The target is a CHAP domain-containing protein from Bacillota: MSTPIKKQQPNYHTKNNCTWYVHNKRNQTKRYLPSSFTDAKNWLNEAKRAGFATGKKPIAGSILQTSKGGGGYGHVAFVEKVNKNGSIKISEYNYNVRLGYGTRTLTKKQAAQYNYIY

The starting nanobody, numbered sequentially along its chain: QVQLQESGGGLVQAGGSLRLSCAASGRTSSLDAMGWFRKAPGKEREFVAAILLFIDDTYYADSVKGRFAFSRDNAKNTVYLQMNSLKPEDTAVYYCVAPDIAETPLDREEHYDYWGQGTQVTVSS

Predicted starting complex, target first:
């Protein structure tokens, strides 16, 4: 999996928001994102316009994205692992822990409800 | 595979300070967190502190909040635990820990895959 962005970009997202965390995590794993991404709900379309591959299948290192929830801002998380049975482990900020770090395991059925940015 | 090496333990009088170090080696580029547990004689291992690397988010057990603090060397792969205002009940073997994936809650020993050999801290009255 490769990103169209070839070097680390500054993170202008509000600290401790889901977008802030995922931007940093993508920097950490050298899967860089543009600094121009806005609210999580917009990330799928912004990623497509920026040349990222997207889809419905989770891949380790990809971004789980949804336009639903998040108080109207959507949500993004980082896919840490995809298990053989199709369940996934994700890491995120500002989901179950207000402005803080959390992890979840999603079943294959649950994971299929989201978009993925590669 | 990650190897963790603690240092900085020793004997100190109550009220004193020590700084523990933990150096990580091996496949360290994917480490998201490092932390500390301790084991006192006759007690279960207990969580002391953890740090989420790259974002420097820190977590402390209630018993050490305000007395213990993380720091890092900018050279990376080494974290420090500054332990101030030490009490006899802080006497324990301190283990540096790290996970493959930083799972919440961060205070569960089963969420940590790599453990150092431990360093003894003894606080005399």
């Amino acid at each position: 999996m490769s990103t169209p962005i070839k070097k680390q970009q500054p993170n202008y997202h509000t600290k401790n928001n889901c977008t802030w965390y995922v931007h940093n995590k993508r920097n950490q794993t050298k899967r860089y994102l543009p600094s121009s991404f806005t609210d999580a709900k917009n990330w799928l379309n912004e990623a497509k316009r920026a040349g990222f591959a997207t889809g419905k299948k989770p891949i380790a290192g990809s971004i789980l994205q949804t336009s639903k929830g998040g108080g109207g801002y959507g949500h993004v998380a980082f896919v840490e692992k995809v298990n053989k049975n199709g369940s996934i482990k994700i890491s995120e900020y500002n989901y179950n822990v207000r402005l803080g770090y959390g992890t979840r395991t999603l079943t294959k059925k649950q994971a299929a409800q989201y978009n993925y940015i590669y | 595979q990650v190897q963790l090496q603690e240092s900085g333990g020793g004997l100190v009088q109550a009220g004193g300070s020590l700084r523990l170090s933990c150096a990580a080696s091996g496949r360290t580029s994917s480490l998201d967190a490092m932390g500390w547990f301790r084991k006192a004689p006759g007690k279960e291992r207990e969580f002391v502190a953890a740090i989420l690397l790259f974002i420097d988010d820190t977590y402390y057990a209630d018993s050490v909040k305000g007395r213990f603090a993380f720091s890092r060397d900018n050279a990376k792969n080494t974290v420090y635990l500054q332990m101030n205002s030490l009490k006899p009940e802080d006497t324990a073997v301190y283990y540096c820990v790290a996970p493959d994936i930083a799972e919440t809650p961060l205070d569960r020993e089963e969420h940590y895959d790599y453990w150092g050999q431990g360093t003894q801290v003894t606080v005399s009255s």

All structures here are computed, and every effect on binding is a prediction drawn from them, not a measurement.

The starting design is the first baseline. Its S30 in CDR1 makes no lasting contact, while in CDR2, I55 packs against target W20, N24 and Y93, and D57 hydrogen-bonds to that tyrosine. Does S30N+I55V+D57S undermine predicted binding?

Result: Yes, severely. The variant cannot be placed reliably on the target. Shortening both side chains that reach target Y93 may weaken that patch, though no mutation is tested alone.

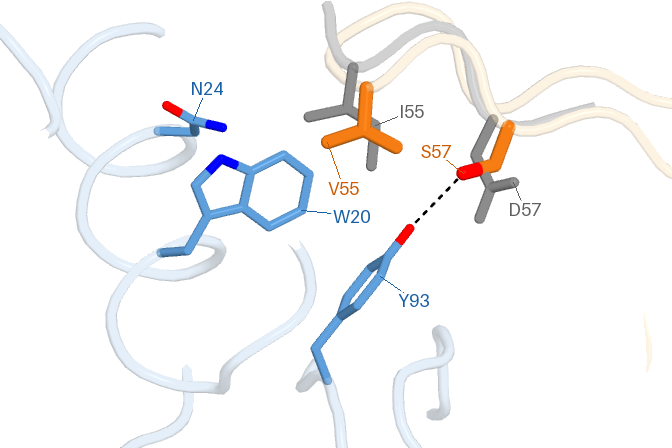
I55V and D57S near target W20, N24 and Y93, with old side chains gray, new ones orange and target residues blue. Dashes in these pictures mark polar contacts in a single prediction; the text counts only contacts that most of the models share.

Binder F54 in CDR2 rests on target Q28. In CDR3, I101 packs against target E80, K81 and K89, and E103 forms a salt bridge with that last lysine. Is the F54Y+I101L+E103D variant predicted to bind less or more avidly than the baseline?

Result: Far less avidly, with no dependable binding pose. Each mutation is conservative, so the fit may be sensitive to an added hydroxyl, shifted branching or shorter reach.

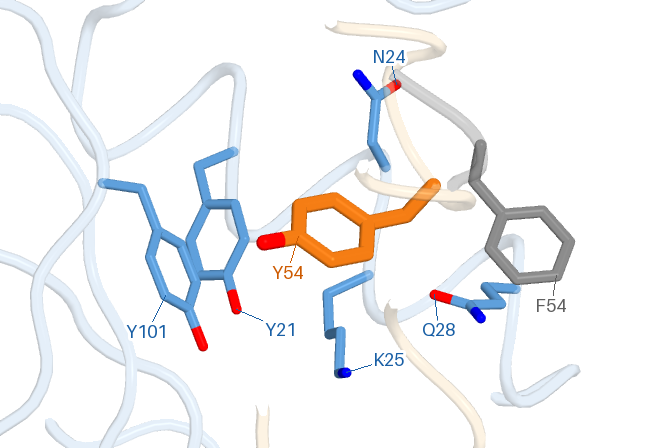
F54Y beside target Y21, N24, K25, Q28 and Y101.

Binder L52 in CDR2 lies against target Y101, and binder E103 pairs with target K89. What happens to predicted binding with L52I+E103D?

Result: It increases, and this variant becomes the baseline. Binder I52 keeps the tyrosine contact. D103 keeps the salt bridge and adds a hydrogen bond to target T103, although binder I101 loses touch with target K89. The shorter acid may sit well between two partners, but I52 could share the credit. E103D alone seems unlikely to explain the previous loss.

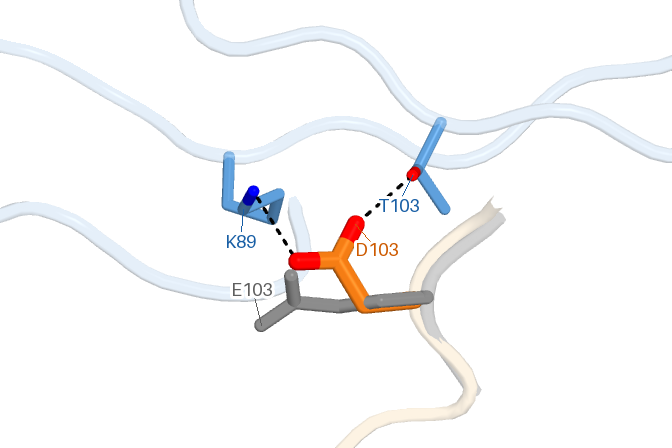
E103D with target K89 and T103.

Binder L106 in CDR3 has no consistent contact with the target. Is L106W likely to harm binding?

Result: No, it is predicted to help, and it joins the baseline. W106 packs against target Y101, while binder T104 gives up its contact with target G102. The gain belongs to this single mutation, probably because the broad indole reaches an aromatic surface that leucine does not.

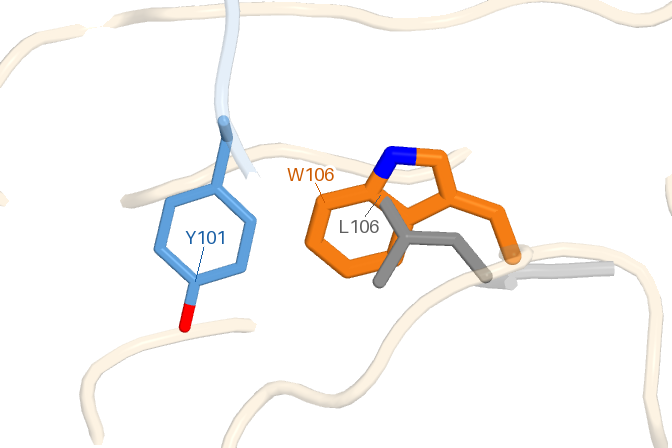
L106W next to target Y101.

Binder S29 in CDR1 grazes target Q28, and F54 now lies across target Y21, N24, K25 and Q28. Binder A102 in CDR3 packs on target Y101 and makes a backbone hydrogen bond to it. If S29G+F54L+A102S were the only difference from the baseline, would predicted binding remain the same?

Result: No, it would fall sharply, and the model finds no convincing arrangement. Leucine may cover the target helix less well than a flat ring, though a more flexible CDR1 or a polar residue at 102 could also contribute.

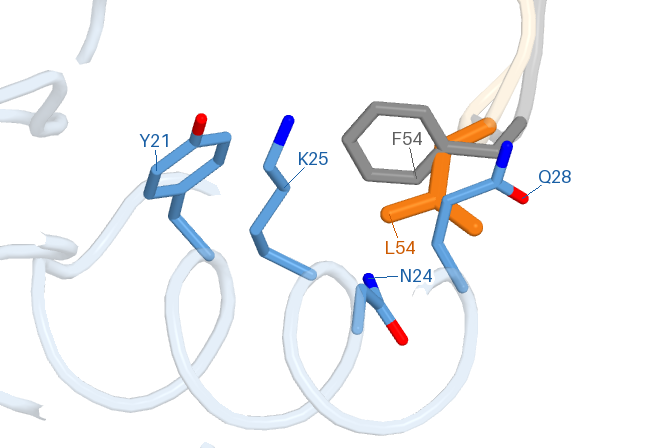
F54L, superimposed on the baseline's pose, with target Y21, N24, K25 and Q28.

Binder I101 touches target E80 and K81, while binder D103 engages target K89 and T103. Does I101V+D103S impair modelled binding?

Result: Yes, it is impaired. V101 touches target E80 and K89, and S103 hydrogen-bonds to the lysine, but the salt bridge and the bond to target T103 disappear. Binder T104 regains target G102, while A102 loses its backbone bond to target Y101. A neutral serine probably cannot replace the acid in holding this loop against the target's strands.

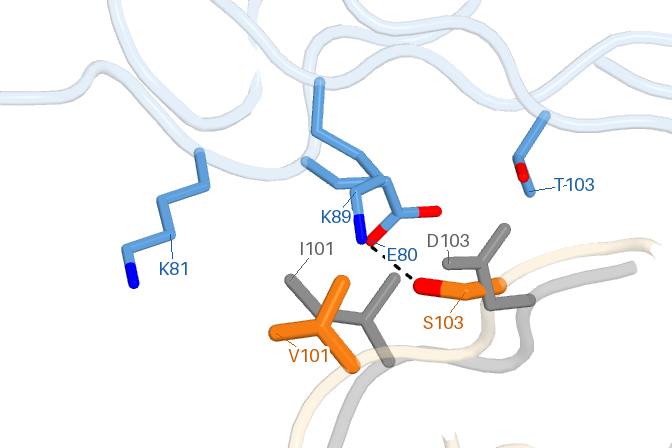
I101V and D103S among target E80, K81, K89 and T103.

Binder I52 contacts target Y101, F54 covers the helix from target Y21 to Q28, and binder I101 meets target E80 and K81. Does I52A+F54V+I101R undermine the baseline's predicted binding?

Result: Yes, badly, leaving no trustworthy pose. Two mutations strip away nonpolar surface. Arginine might pair with target E80, but it also brings positive charge near target K81 and K89. Any of these changes could matter.

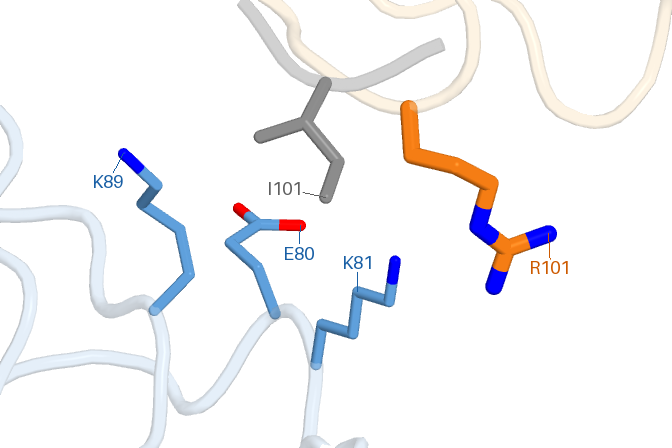
I101R, superimposed on the baseline's pose, with target E80, K81 and K89.

Binder I101 leans on target E80 and K81, and D103 bridges to target K89 while bonding to target T103. Should I101T+D103L bind less or more avidly in the model?

Result: Much less avidly, and its position on the target is uncertain. Leucine can make neither of aspartate's polar interactions, and threonine offers less nonpolar surface than isoleucine. As with the serine variant, removing the acid is a plausible cause, but position 101 changes both times.

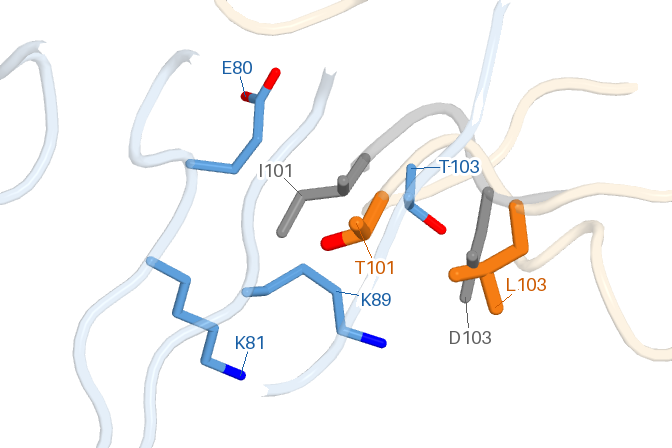
I101T and D103L with target E80, K81, K89 and T103.

In CDR2, I52 packs against target Y101 and D57 hydrogen-bonds to target Y93. What happens to computed binding on introducing I52K+D57E?

Result: It drops steeply, with no well-defined complex. Lysine puts a charge into a nonpolar contact, and glutamate's extra carbon may misplace the group that accepts the hydrogen bond.

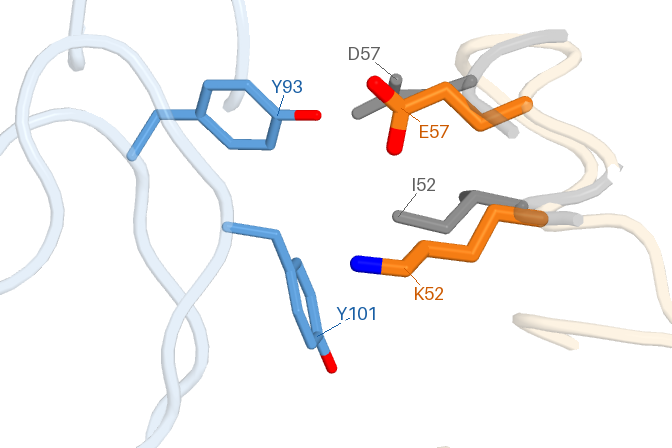
I52K and D57E near target Y93 and Y101.

Binder L31 in CDR1 only brushes target Q28. A102 packs and bonds with target Y101, and D103 holds target K89 and T103. Is L31I+A102P+D103E likely to be harmful to binding?

Result: Yes, it is predicted to be harmful. All three new residues keep their predecessors' contacts, and only the packing of binder T104 on target Y101 is lost. The contacts say little about why, though the longer acid may shift the loop.

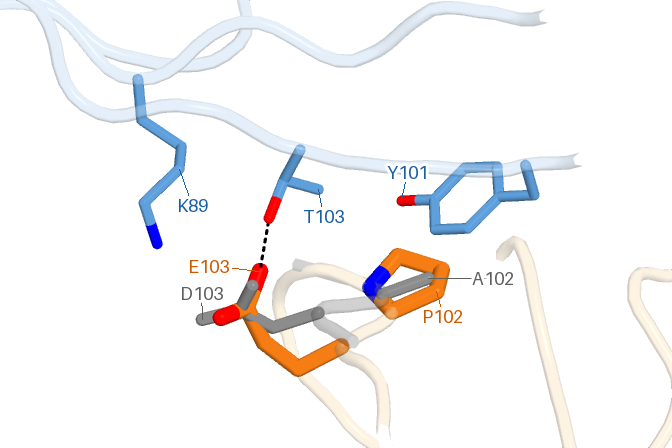
D103E and A102P beside target K89, Y101 and T103.

Binder F54 spans target Y21, N24, K25 and Q28, and binder D103 interacts with target K89 and T103. If F54Q+D103E were the only difference, would predicted binding stay the same?

Result: No, it would decrease greatly, and no reliable pose emerges. Glutamate at 103 allows a pose in the previous variant, so suspicion falls on F54Q. A flexible, polar glutamine is probably a poor substitute for the ring.

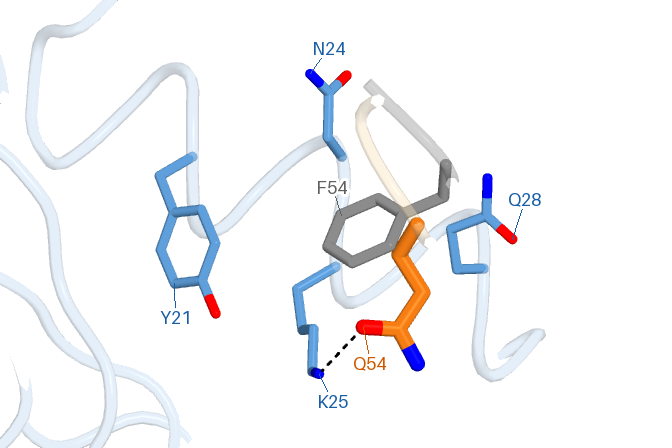
F54Q with target Y21, N24, K25 and Q28.

Binder D32 in CDR1 forms a salt bridge with target K25 and a hydrogen bond with target Q28, but sits near the like-charged target E80. Binder D57 bonds to target Y93, and I101 touches target E80 and K81. Does D32N+D57M+I101V impair predicted binding?

Result: Yes, heavily, and the model cannot settle on a placement. Any relief from repulsion is probably outweighed by giving up both the salt bridge and the acid that bonds to target Y93.

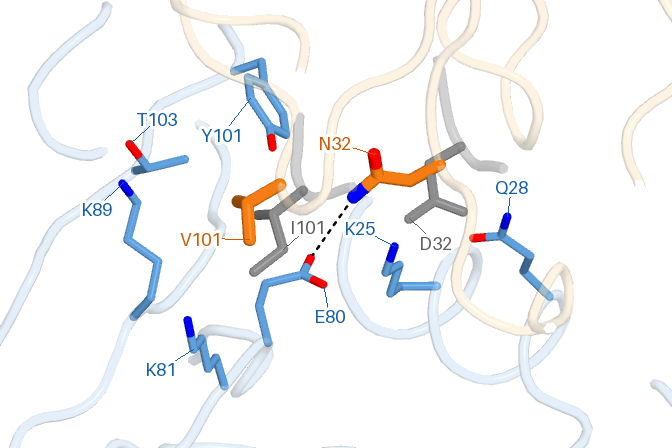
I101V and D32N with target K25, Q28, E80, K81, K89, Y101 and T103.

In CDR2, I55 packs on target W20, N24 and Y93, and Y59 skims target Y93 and Y101. Binder A102 packs and bonds with target Y101. Does I55L+Y59H+A102P undermine the baseline's modelled binding?

Result: No, it builds on it, and all three mutations enter the baseline. L55 adds target Y21 to its contacts, H59 makes no lasting contact, and P102 preserves alanine's interactions. Binder I101 loses target K81. Leucine's shape may fill this aromatic patch better, and proline may stiffen CDR3. Proline also appears in an earlier losing variant, however, so the credit is unresolved.

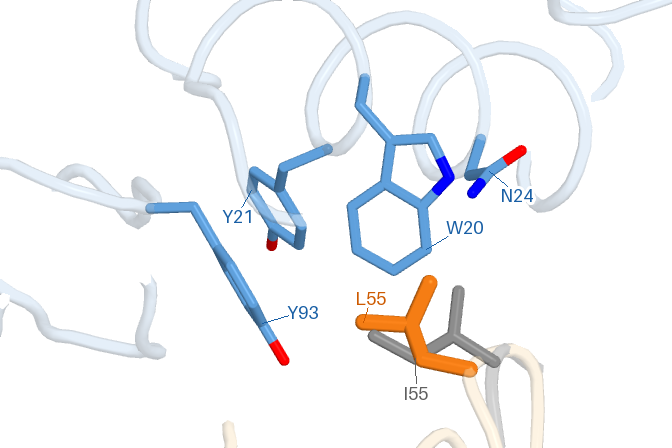
I55L among target W20, Y21, N24 and Y93.

Binder I52 meets target Y101, F54 now contacts target N24, K25 and Q28, and L55 packs on target W20, Y21, N24 and Y93. Is I52L+F54N+L55Y expected to bind less or more avidly than the baseline?

Result: Far less avidly. L52 retains the tyrosine contact, but N54 reaches only target Q28. Y55 gains a hydrogen bond to that glutamine while losing target Y93, and binder D32 loses its own bond to the glutamine. The new bond apparently cannot repay the lost interactions.

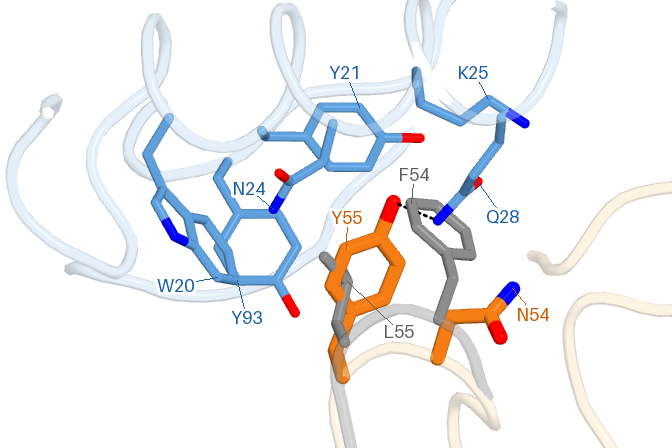
L55Y and F54N with target W20, Y21, N24, K25, Q28 and Y93.

Binder L55 sits among target W20, Y21, N24 and Y93, while binder W106 rests on target Y101. What happens to predicted binding with L55F+W106I?

Result: It decreases sharply, with no credible pose. Phenylalanine, like tyrosine, may be too bulky at 55, and isoleucine probably forfeits the contact that tryptophan gains at 106.

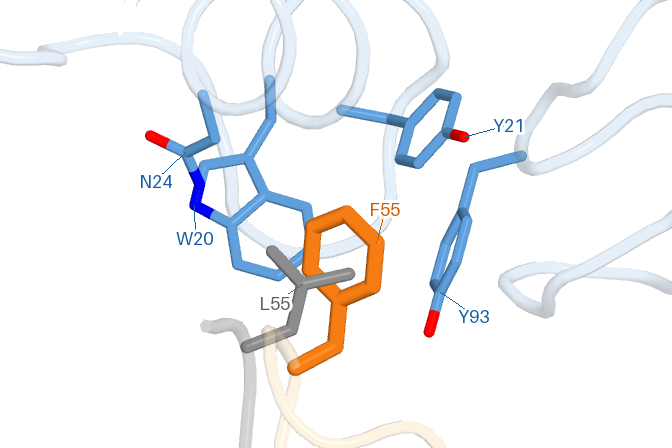
L55F beside target W20, Y21, N24 and Y93.

The best design carries L52I+I55L+Y59H+A102P+E103D+L106W. It has a confidently modelled interface and is predicted to bind far better than the start: QVQLQESGGGLVQAGGSLRLSCAASGRTSSLDAMGWFRKAPGKEREFVAAIILFLDDTHYADSVKGRFAFSRDNAKNTVYLQMNSLKPEDTAVYYCVAPDIPDTPWDREEHYDYWGQGTQVTVSS

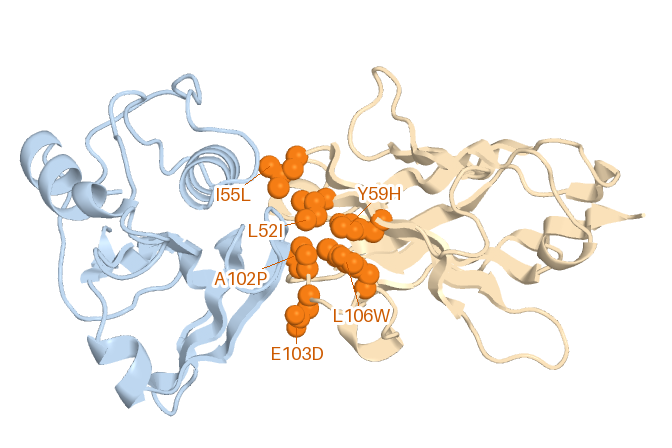
The final complex, with the target pale blue, the binder pale orange and side chains that differ from the start as orange spheres.

The predictions favor a binder that holds both the target's helical face and its neighboring strands. On the helical side, they favor phenylalanine at 54 across target N24, K25 and Q28, and leucine at 55 among target W20, Y21, N24 and Y93. Aspartates at 32 and 57 supply a salt bridge to target K25 and a hydrogen bond to target Y93.

On the strands, the predictions favor surrounding target Y101 with nonpolar side chains: isoleucine at 52, proline or alanine at 102 with its backbone hydrogen bond intact, and tryptophan at 106. Binder position 103 suits a short acid that reaches target K89 and T103, and binder position 101 suits isoleucine against target E80.

The changes to avoid are replacing binder F54, D57 or I101, neutralizing the acids at 32 or 103, putting an aromatic ring at 55, and making 52 tiny or charged. These cautions are inferred from combined mutations, and only the predicted benefit of L106W is established in isolation.